What makes a better minibinder against a DUF6916 domain: a replacement-by-replacement walk through one design series

The target is a DUF6916 domain-containing protein from Pseudomonadota, and the sequence used here may be just one domain of it. The binder is an 82-residue minibinder. No experiment stands behind any of this: the structures and the outcomes alike were computed, and whether any of these designs really binds is unknown.

Target sequence: MELLTLEHFAAHVNETYSAQLNDNEVPFVLVEARALSTRPQQGERAAFSLLFRNGSSFLFPQQIYMMRHDSIGEVGIFLVPVAREREGFLYQAIFN
Starting binder sequence: QSFRWTKKTALKTFEYVLSAFPHLVSAGISEENILDILSYIIKEGKLTEEEVEEVGRKVIESSDDPEEVERLLRKLLRILEQ

Predicted starting complex, target first:
Amino acid sequence: MELLTLEHFAAHVNETYSAQLNDNEVPFVLVEARALSTRPQQGERAAFSLLFRNGSSFLFPQQIYMMRHDSIGEVGIFLVPVAREREGFLYQAIFN
Amino acid sequence: QSFRWTKKTALKTFEYVLSAFPHLVSAGISEENILDILSYIIKEGKLTEEEVEEVGRKVIESSDDPEEVERLLRKLLRILEQ
Repeated sequence: MELLTLEHFAAHVNETYSAQLNDNEVPFVLVEARALSTRPQQGERAAFSLLFRNGSSFLFPQQIYMMRHDSIGEVGIFLVPVAREREGFLYQAIFN
Repeated sequence: QSFRWTKKTALKTFEYVLSAFPHLVSAGISEENILDILSYIIKEGKLTEEEVEEVGRKVIESSDDPEEVERLLRKLLRILEQ
């Protein structure tokens, strides 16, 4: 099993990731991917964060969402709601 | 499935966001947006003022900057009383 890296996401900003929820799919648009560390220790993945946007008035709680995208296949991503926008909410994932 | 808000989930989410707010600001999320999301979490989980204050005390006790957490919490509680 390979670790996900910032490179798996960086070329796919503004692309939609689909979360599978109770027989529904919910779109989360990747709006930012950024490095959190400039010098990771040897053997460690550089830490990074992702911001996702969903435009629904429903606030999704923090949990692991099974996300699909051609760049990563299907992966569980822990999202936390971190901001309200005019239309919808922003969600953050941290990869260490 | 668990993407409905329960009181337990709301308390956990509230605690996480409140404790992480300095990092969220560093990531470019405004204090105003952080207050808005905390308010929505309280609304979604139907958290009482007492529950918010109890979680707030826990976060303050473990914070590297308890005065900032306390200031944010005071602003939040004023918003909720209006």

The site on the target is mostly a greasy surface with charges around it. Strand residues V80, P81, V82 and A83 run through it, with F89 and L90 nearby, and a loop from F58 to Q62 forms one side. The charged residues are E32, R34 and R84. The binder meets this surface with a loop near its start and with two helices. Each design below was compared with the best one so far, the parent sequence. Replacements that beat the parent were carried forward; all others were dropped.

The first design carried two replacements, W5→M and D36→L. W5, in the binder's first loop, used its side chain to hydrogen-bond the backbone of the target's L59 and packed against L59, F60 and P61. D36, on helix 2, lay against the target's R84. Were the binder to take on W5→M and D36→L, the predicted result would be a large loss of binding. The model gave no reliable placement, so there are no new contacts to read. Methionine has neither an aromatic ring nor a hydrogen-bonding group like tryptophan's, and leucine has no charge to offer R84; either loss could be to blame.

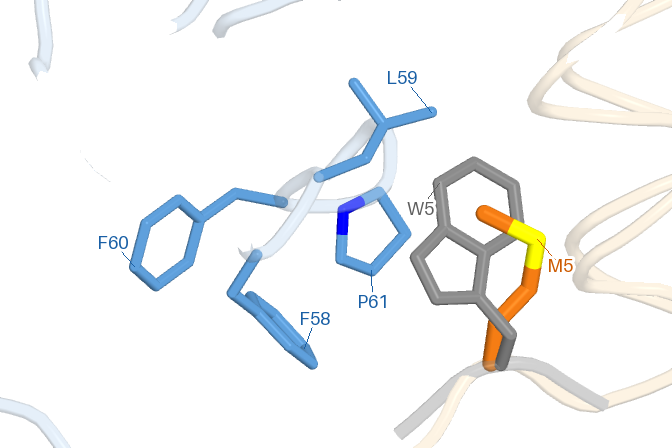
Close-up of W5→M laid onto the earlier design's pose, with the old side chain gray, the new one orange and the target's F58, L59, F60 and P61 blue. Only one of the repeated predictions is pictured each time, with dashes for its possible hydrogen bonds; only those that persist from model to model count as bonds in the text.

The next design had one replacement, F3→N, also in the first loop. F3 had packed on the target's L21 and P61. Binding was evaluated computationally for F3→N, which was predicted to help binding. N3 now rested on F58 instead. On helix 2, N33 gained a backbone-to-backbone hydrogen bond with R84 and packed on it, while I29 lost its packing on V82. The new hold on R84 may account for the gain, since position 3 itself only traded one set of contacts for another. N3 joined the parent sequence.

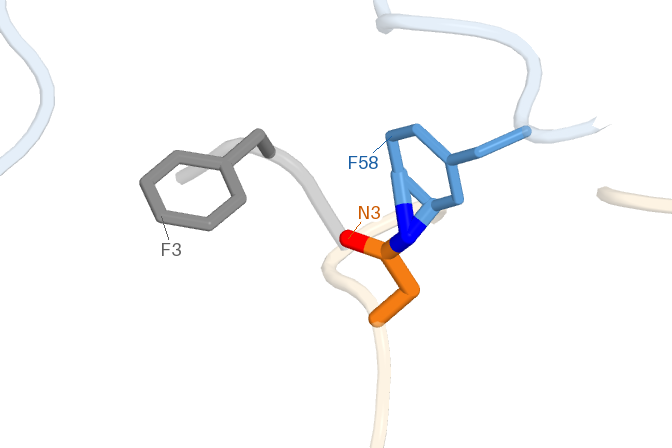
Close-up of F3→N, with the old binder laid onto the new pose and the target's F58 shown.

Then came L24→V with I29→D. L24, on helix 1, packed on the target's V82, and I29, in the loop between the helices, sat at the edge of L51, V82, A83 and L90. The L24→V, I29→D variant probably binds much less strongly, according to the predictions. No trustworthy pose came out of it. A likely reason is that aspartate puts a charge beside hydrophobic residues, though the shortened side chain at 24 was never tested separately.

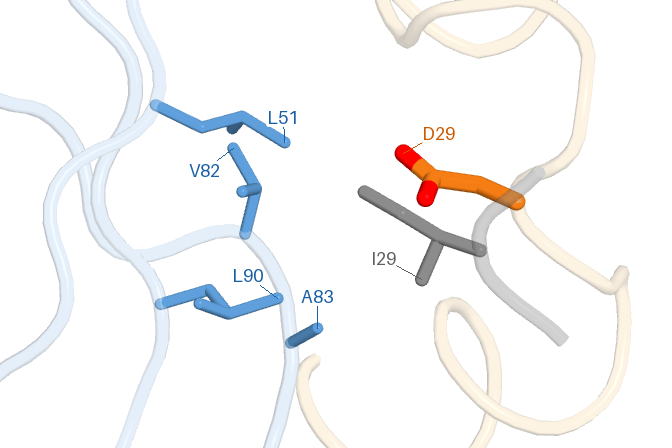
Close-up of I29→D with the target's L51, V82, A83 and L90.

I34→A was tried alone. I34, on helix 2, made only marginal contact with the target's V82. The binder bearing I34→A was predicted to perform like the parent sequence. A34 stayed just as marginal, and the backbone of S2 picked up a hydrogen bond to Q63. There was probably little contact here to lose.

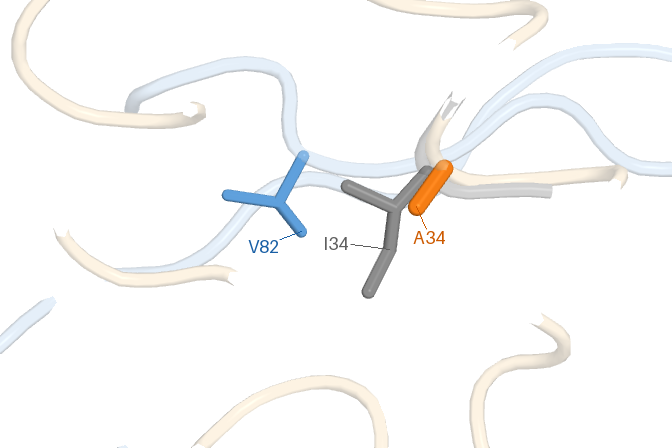
Close-up of I34→A with the target's V82.

The following design paired W5→F with E15→K. In the parent sequence W5 still had its hydrogen bond to the L59 backbone and packed on L59, F60, P61 and P81; E15, on helix 1, had no steady contact with the target. As for W5→F and E15→K, the binder was predicted to end up binding worse. F5 kept only L59, and K15 touched nothing steadily. Y16 gained V82 and I37 gained R84, but T13 no longer packed on Q62, and N33 lost its side-chain hydrogen bond to the R84 backbone. Phenylalanine is aromatic but cannot hydrogen-bond through its side chain, which makes position 5 the likelier culprit, though not a proven one.

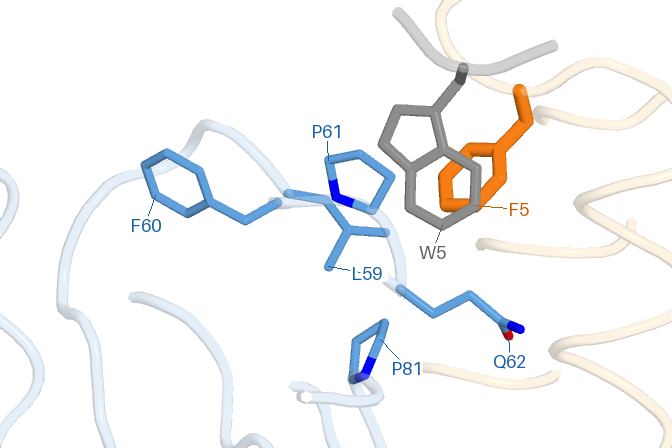
Close-up of W5→F with the target's L59, F60, P61, Q62 and P81.

S26→N and Y40→F were made together. S26, near the end of helix 1, came only marginally close to the target's R34, while Y40, on helix 2, packed on F89. S26→N and Y40→F were predicted to leave the binder a much weaker binder. The model could not place it with confidence. Phenylalanine should still be able to pack on F89, so the contacts don't explain so large a drop.

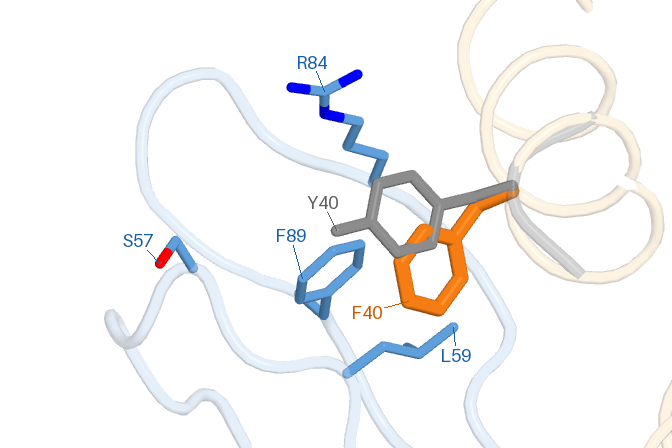
Close-up of Y40→F laid onto the earlier design's pose, with the target's S57, L59, R84 and F89.

Next was N33→D by itself. N33, on helix 2, held the target's R84 in three ways: a backbone-to-backbone hydrogen bond, a side-chain hydrogen bond to the R84 backbone, and packing. Were the binder to take on N33→D, the expected result would be a large loss of binding. No dependable pose was available. Aspartate is close to asparagine in size, and its charge is opposite to that of R84, so the contacts leave this result unexplained.

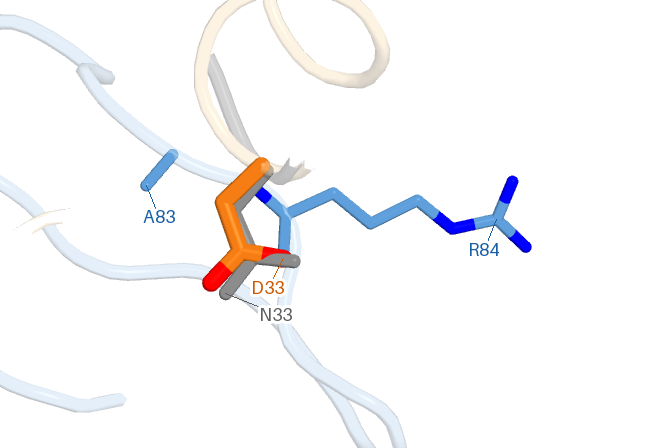
Close-up of N33→D laid onto the earlier design's pose, with the target's A83 and R84.

Another pair was Y16→F and I37→H. Y16, on helix 1, packed on the target's V80 and hydrogen-bonded Q92. I37, on helix 2, packed on L59, P81, V82, A83 and F89. Binding was evaluated computationally for Y16→F with I37→H, which was predicted to hurt binding badly. Again, no pose could be relied on. Histidine is a polar side chain for such a hydrophobic pocket, and phenylalanine cannot make the bond to Q92; the pair doesn't show which mattered more.

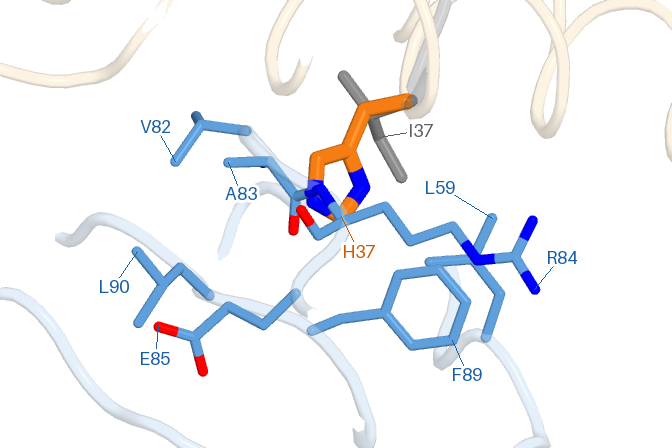
Close-up of I37→H laid onto the earlier design's pose, with the target's L59, V82, A83, R84, E85, F89 and L90.

A27→Y was a single replacement near the end of helix 1, where A27 only grazed the target's E32 and R34. The A27→Y variant probably binds far less strongly, by prediction. Its placement was too uncertain to interpret. Tyrosine adds a lot of bulk here without a charge to answer either neighbor, which may be why.

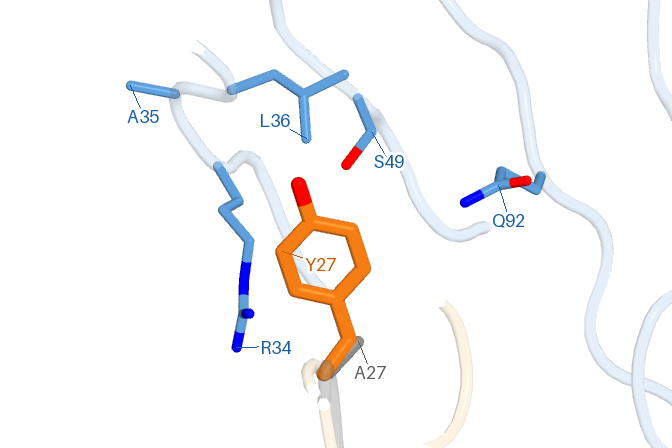
Close-up of A27→Y laid onto the earlier design's pose, with the target's R34, A35, L36, S49 and Q92.

T13→S and I37→V trimmed one side chain on each helix. T13 hydrogen-bonded the target's Q62 through both backbone and side chain, and packed on Q62 and P81. I37 packed on the same five residues as before. The binder bearing T13→S and I37→V was predicted to outperform the parent sequence. S13 kept both hydrogen bonds but not the packing, V37 kept all five of its partners, N3 now packed on L21 as well, and Y16 on V82. Both replacements preserved the local chemistry, which may be why they were tolerated; which one helped is unknown. Both were carried forward.

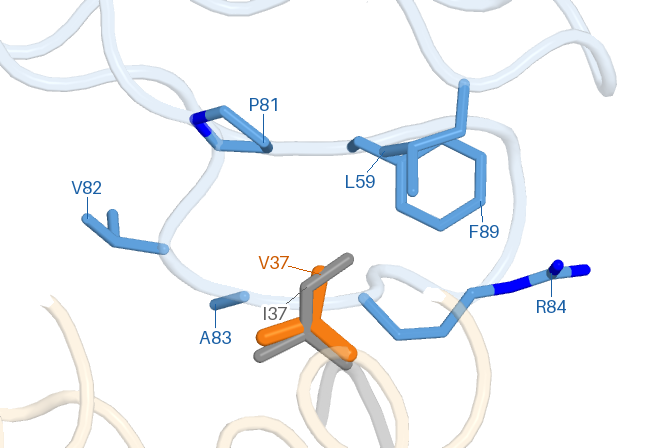
Close-up of I37→V with the target's L59, P81, V82, A83, R84 and F89.

R4→Y and I41→K came next. R4, in the first loop, scarcely met the target's P61, and I41, on helix 2, scarcely met L59 and P81. As for R4→Y and I41→K, the binder was predicted to end up binding much worse. There was no confident arrangement to inspect. Lysine's charge may sit poorly beside L59 and P81, but the tyrosine could equally be at fault.

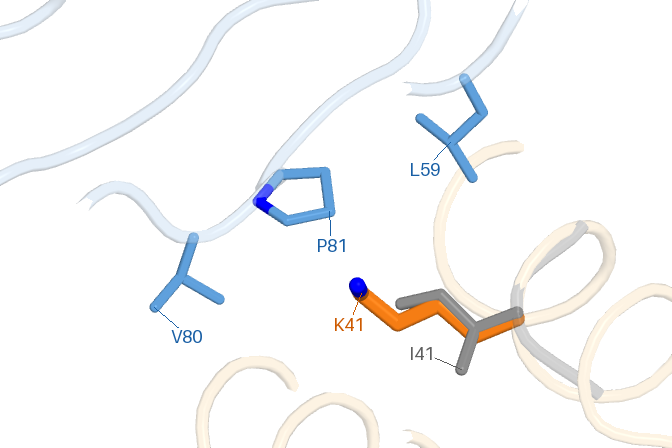
Close-up of I41→K laid onto the earlier design's pose, with the target's L59, V80 and P81.

Position 3 came up again with N3→W. N3 was packing on the target's L21 and F58. N3→W was predicted to leave the binder a much weaker binder. W3 packed on L21 and F60, and Y16 lost V82. Tryptophan may simply be too large for this spot, although the contacts alone don't account for so steep a fall.

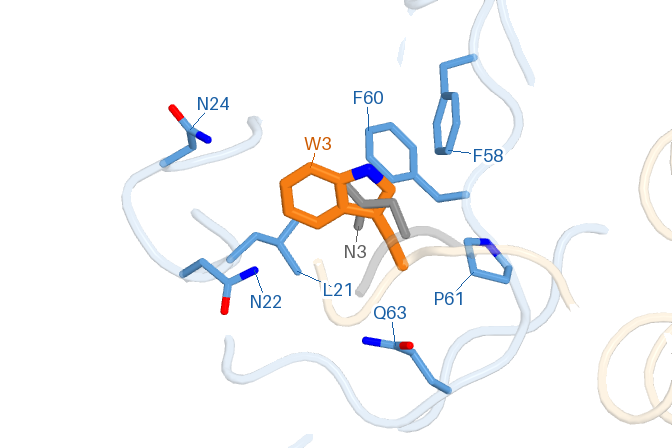
Close-up of N3→W with the target's L21, N22, N24, F58, F60, P61 and Q63.

W5→Y was combined with L24→Y. W5 had its L59 backbone hydrogen bond and its packing on L59, F60, P61 and P81, and L24 packed on V82. Were the binder to take on W5→Y and L24→Y, the modelled result would be a large loss of binding. The pose was not reliable. Tyrosine is smaller than tryptophan at 5 and bulkier than leucine at 24, so either fit could have suffered.

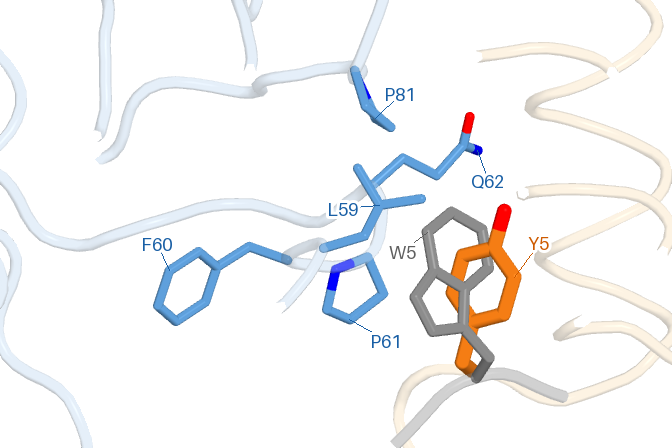
Close-up of W5→Y laid onto the earlier design's pose, with the target's L59, F60, P61, Q62 and P81.

V17→M and D36→N were also tried as a pair. V17, on helix 1, packed on the target's V82, and D36 on R84. Binding was evaluated computationally for V17→M with D36→N, which was predicted to hurt binding severely. Nothing firm could be read from the pose. Asparagine removes a negative charge next to R84, one plausible cause, with the longer side chain at 17 another.

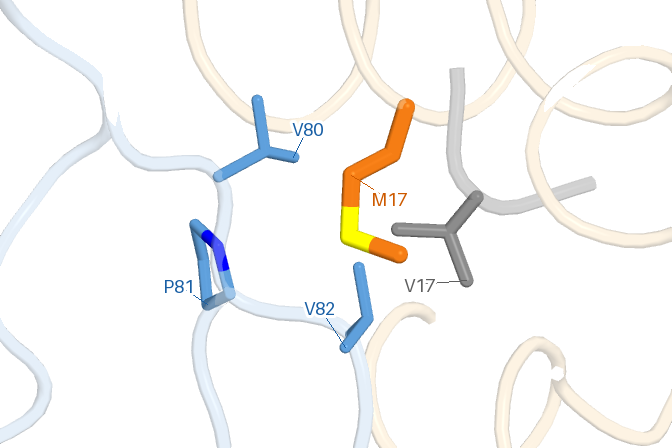
Close-up of V17→M with the target's V80, P81 and V82.

L24→Y returned, this time with I41→P. L24 packed on V82, and I41 was still at the margin of L59 and P81. The L24→Y, I41→P variant probably binds much less strongly, the predictions say. The binder sat differently on the target: Y24's side chain hydrogen-bonded the backbones of F78 and I94 and packed on F78, V80, A93 and I94, while P41 touched nothing steadily. Proline tends to disrupt helices, which may have contributed.

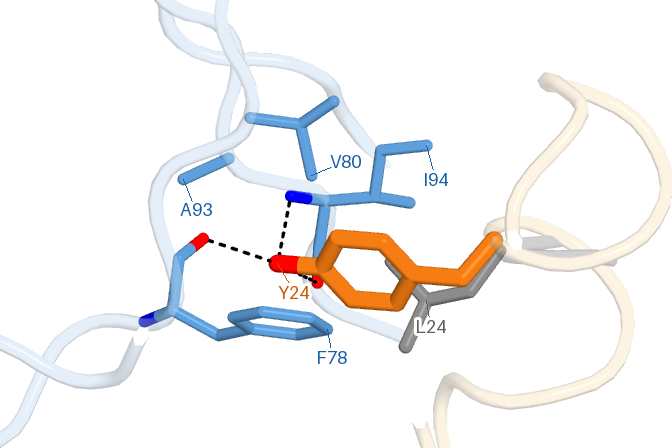
Close-up of L24→Y, with the old binder laid onto the new pose and the target's F78, V80, A93 and I94.

A27→R and Y40→E put a charge on each helix. A27 was still only grazing E32 and R34, while Y40 hydrogen-bonded R84 and packed on R84 and F89. The binder bearing A27→R and Y40→E was predicted to outperform the parent sequence. R27 formed a salt bridge with E32, hydrogen-bonded S49 and Q92, and packed on R34 and L51, despite the like charge of R34 close by. E40 kept the packing and formed a salt bridge with R84. Y16 lost V82. The opposite charges are the likely reason, though the two replacements weren't separated. Both entered the parent sequence.

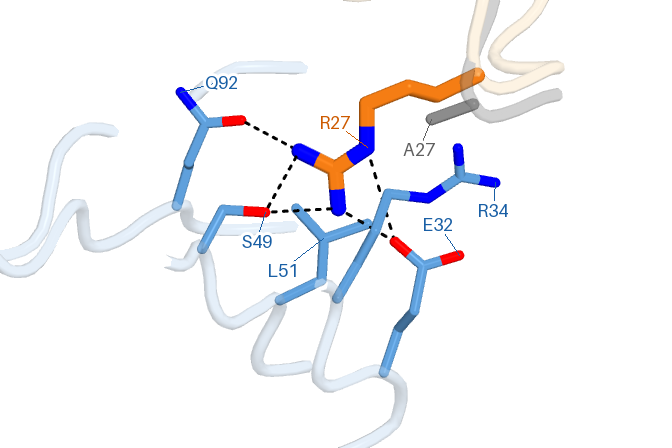
Close-up of A27→R with the target's E32, R34, S49, L51 and Q92.

N3→F and N33→D revisited two positions at once. N3 packed on L21, and N33 still held R84 by its two hydrogen bonds and packing. As for N3→F and N33→D, the binder was predicted to end up binding about as well as before. F3 packed on L21, F58 and F60. D33 kept the backbone-to-backbone bond and the packing but lost the side-chain bond. The added aromatic packing may have offset that loss. The parent sequence stayed as it was.

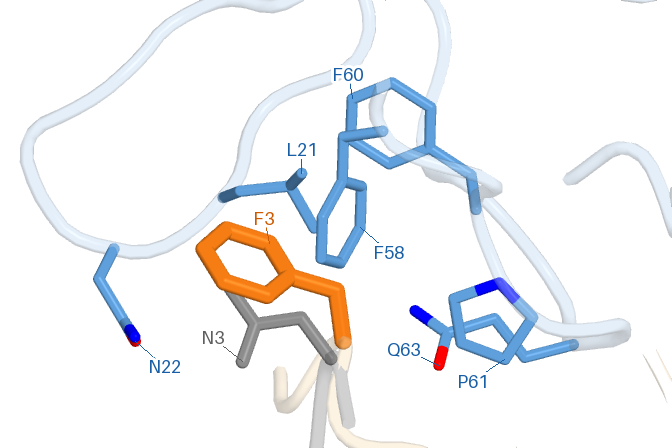
Close-up of N3→F with the target's L21, N22, F58, F60, P61 and Q63.

The overall best was therefore the design that brought in R27 and E40, on top of N3, S13 and V37. It was predicted to bind far better than the starting design.

Final binder sequence: QSNRWTKKTALKSFEYVLSAFPHLVSRGISEENILDVLSEIIKEGKLTEEEVEEVGRKVIESSDDPEEVERLLRKLLRILEQ

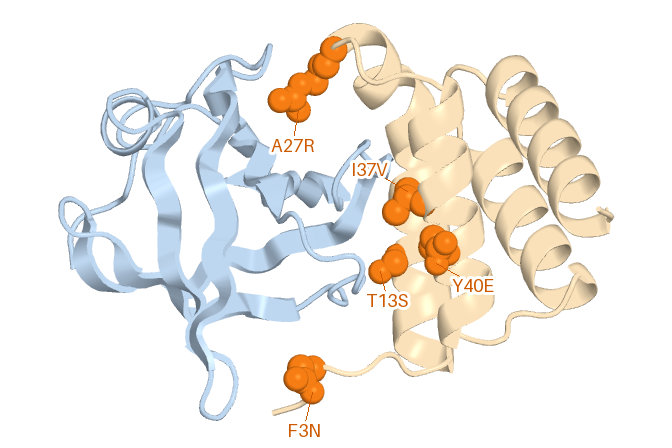
The whole final complex, target pale blue and binder pale orange, with the side chains that differ from the start as orange spheres.

So what does this target want from a binder? The predictions favor tryptophan at 5, against L59 to P61 and P81: methionine, phenylalanine and tyrosine all did worse there, though always alongside another replacement. They favor a compact aliphatic side chain at 37, in the pocket between L59 and F89, and leucine at 24 and valine at 17 against V82. Y16 is worth keeping for V80 and Q92. Around that core they favor matched charges: arginine at 27 for E32, and acids at 36 and 40 for R84. At 13, a small hydroxyl side chain suits Q62. Asparagine is the safer choice at 33, since aspartate alone looked very poor yet held level when paired with F3 in a later parent. Position 3 takes asparagine, tolerated phenylalanine in that same pair, and did badly with tryptophan. Position 34 hardly matters. What to avoid, with the doubt that paired replacements bring, is a charge at 29 or 41, proline at 41 and histidine at 37; tyrosine at 27, tested alone, also looked poor.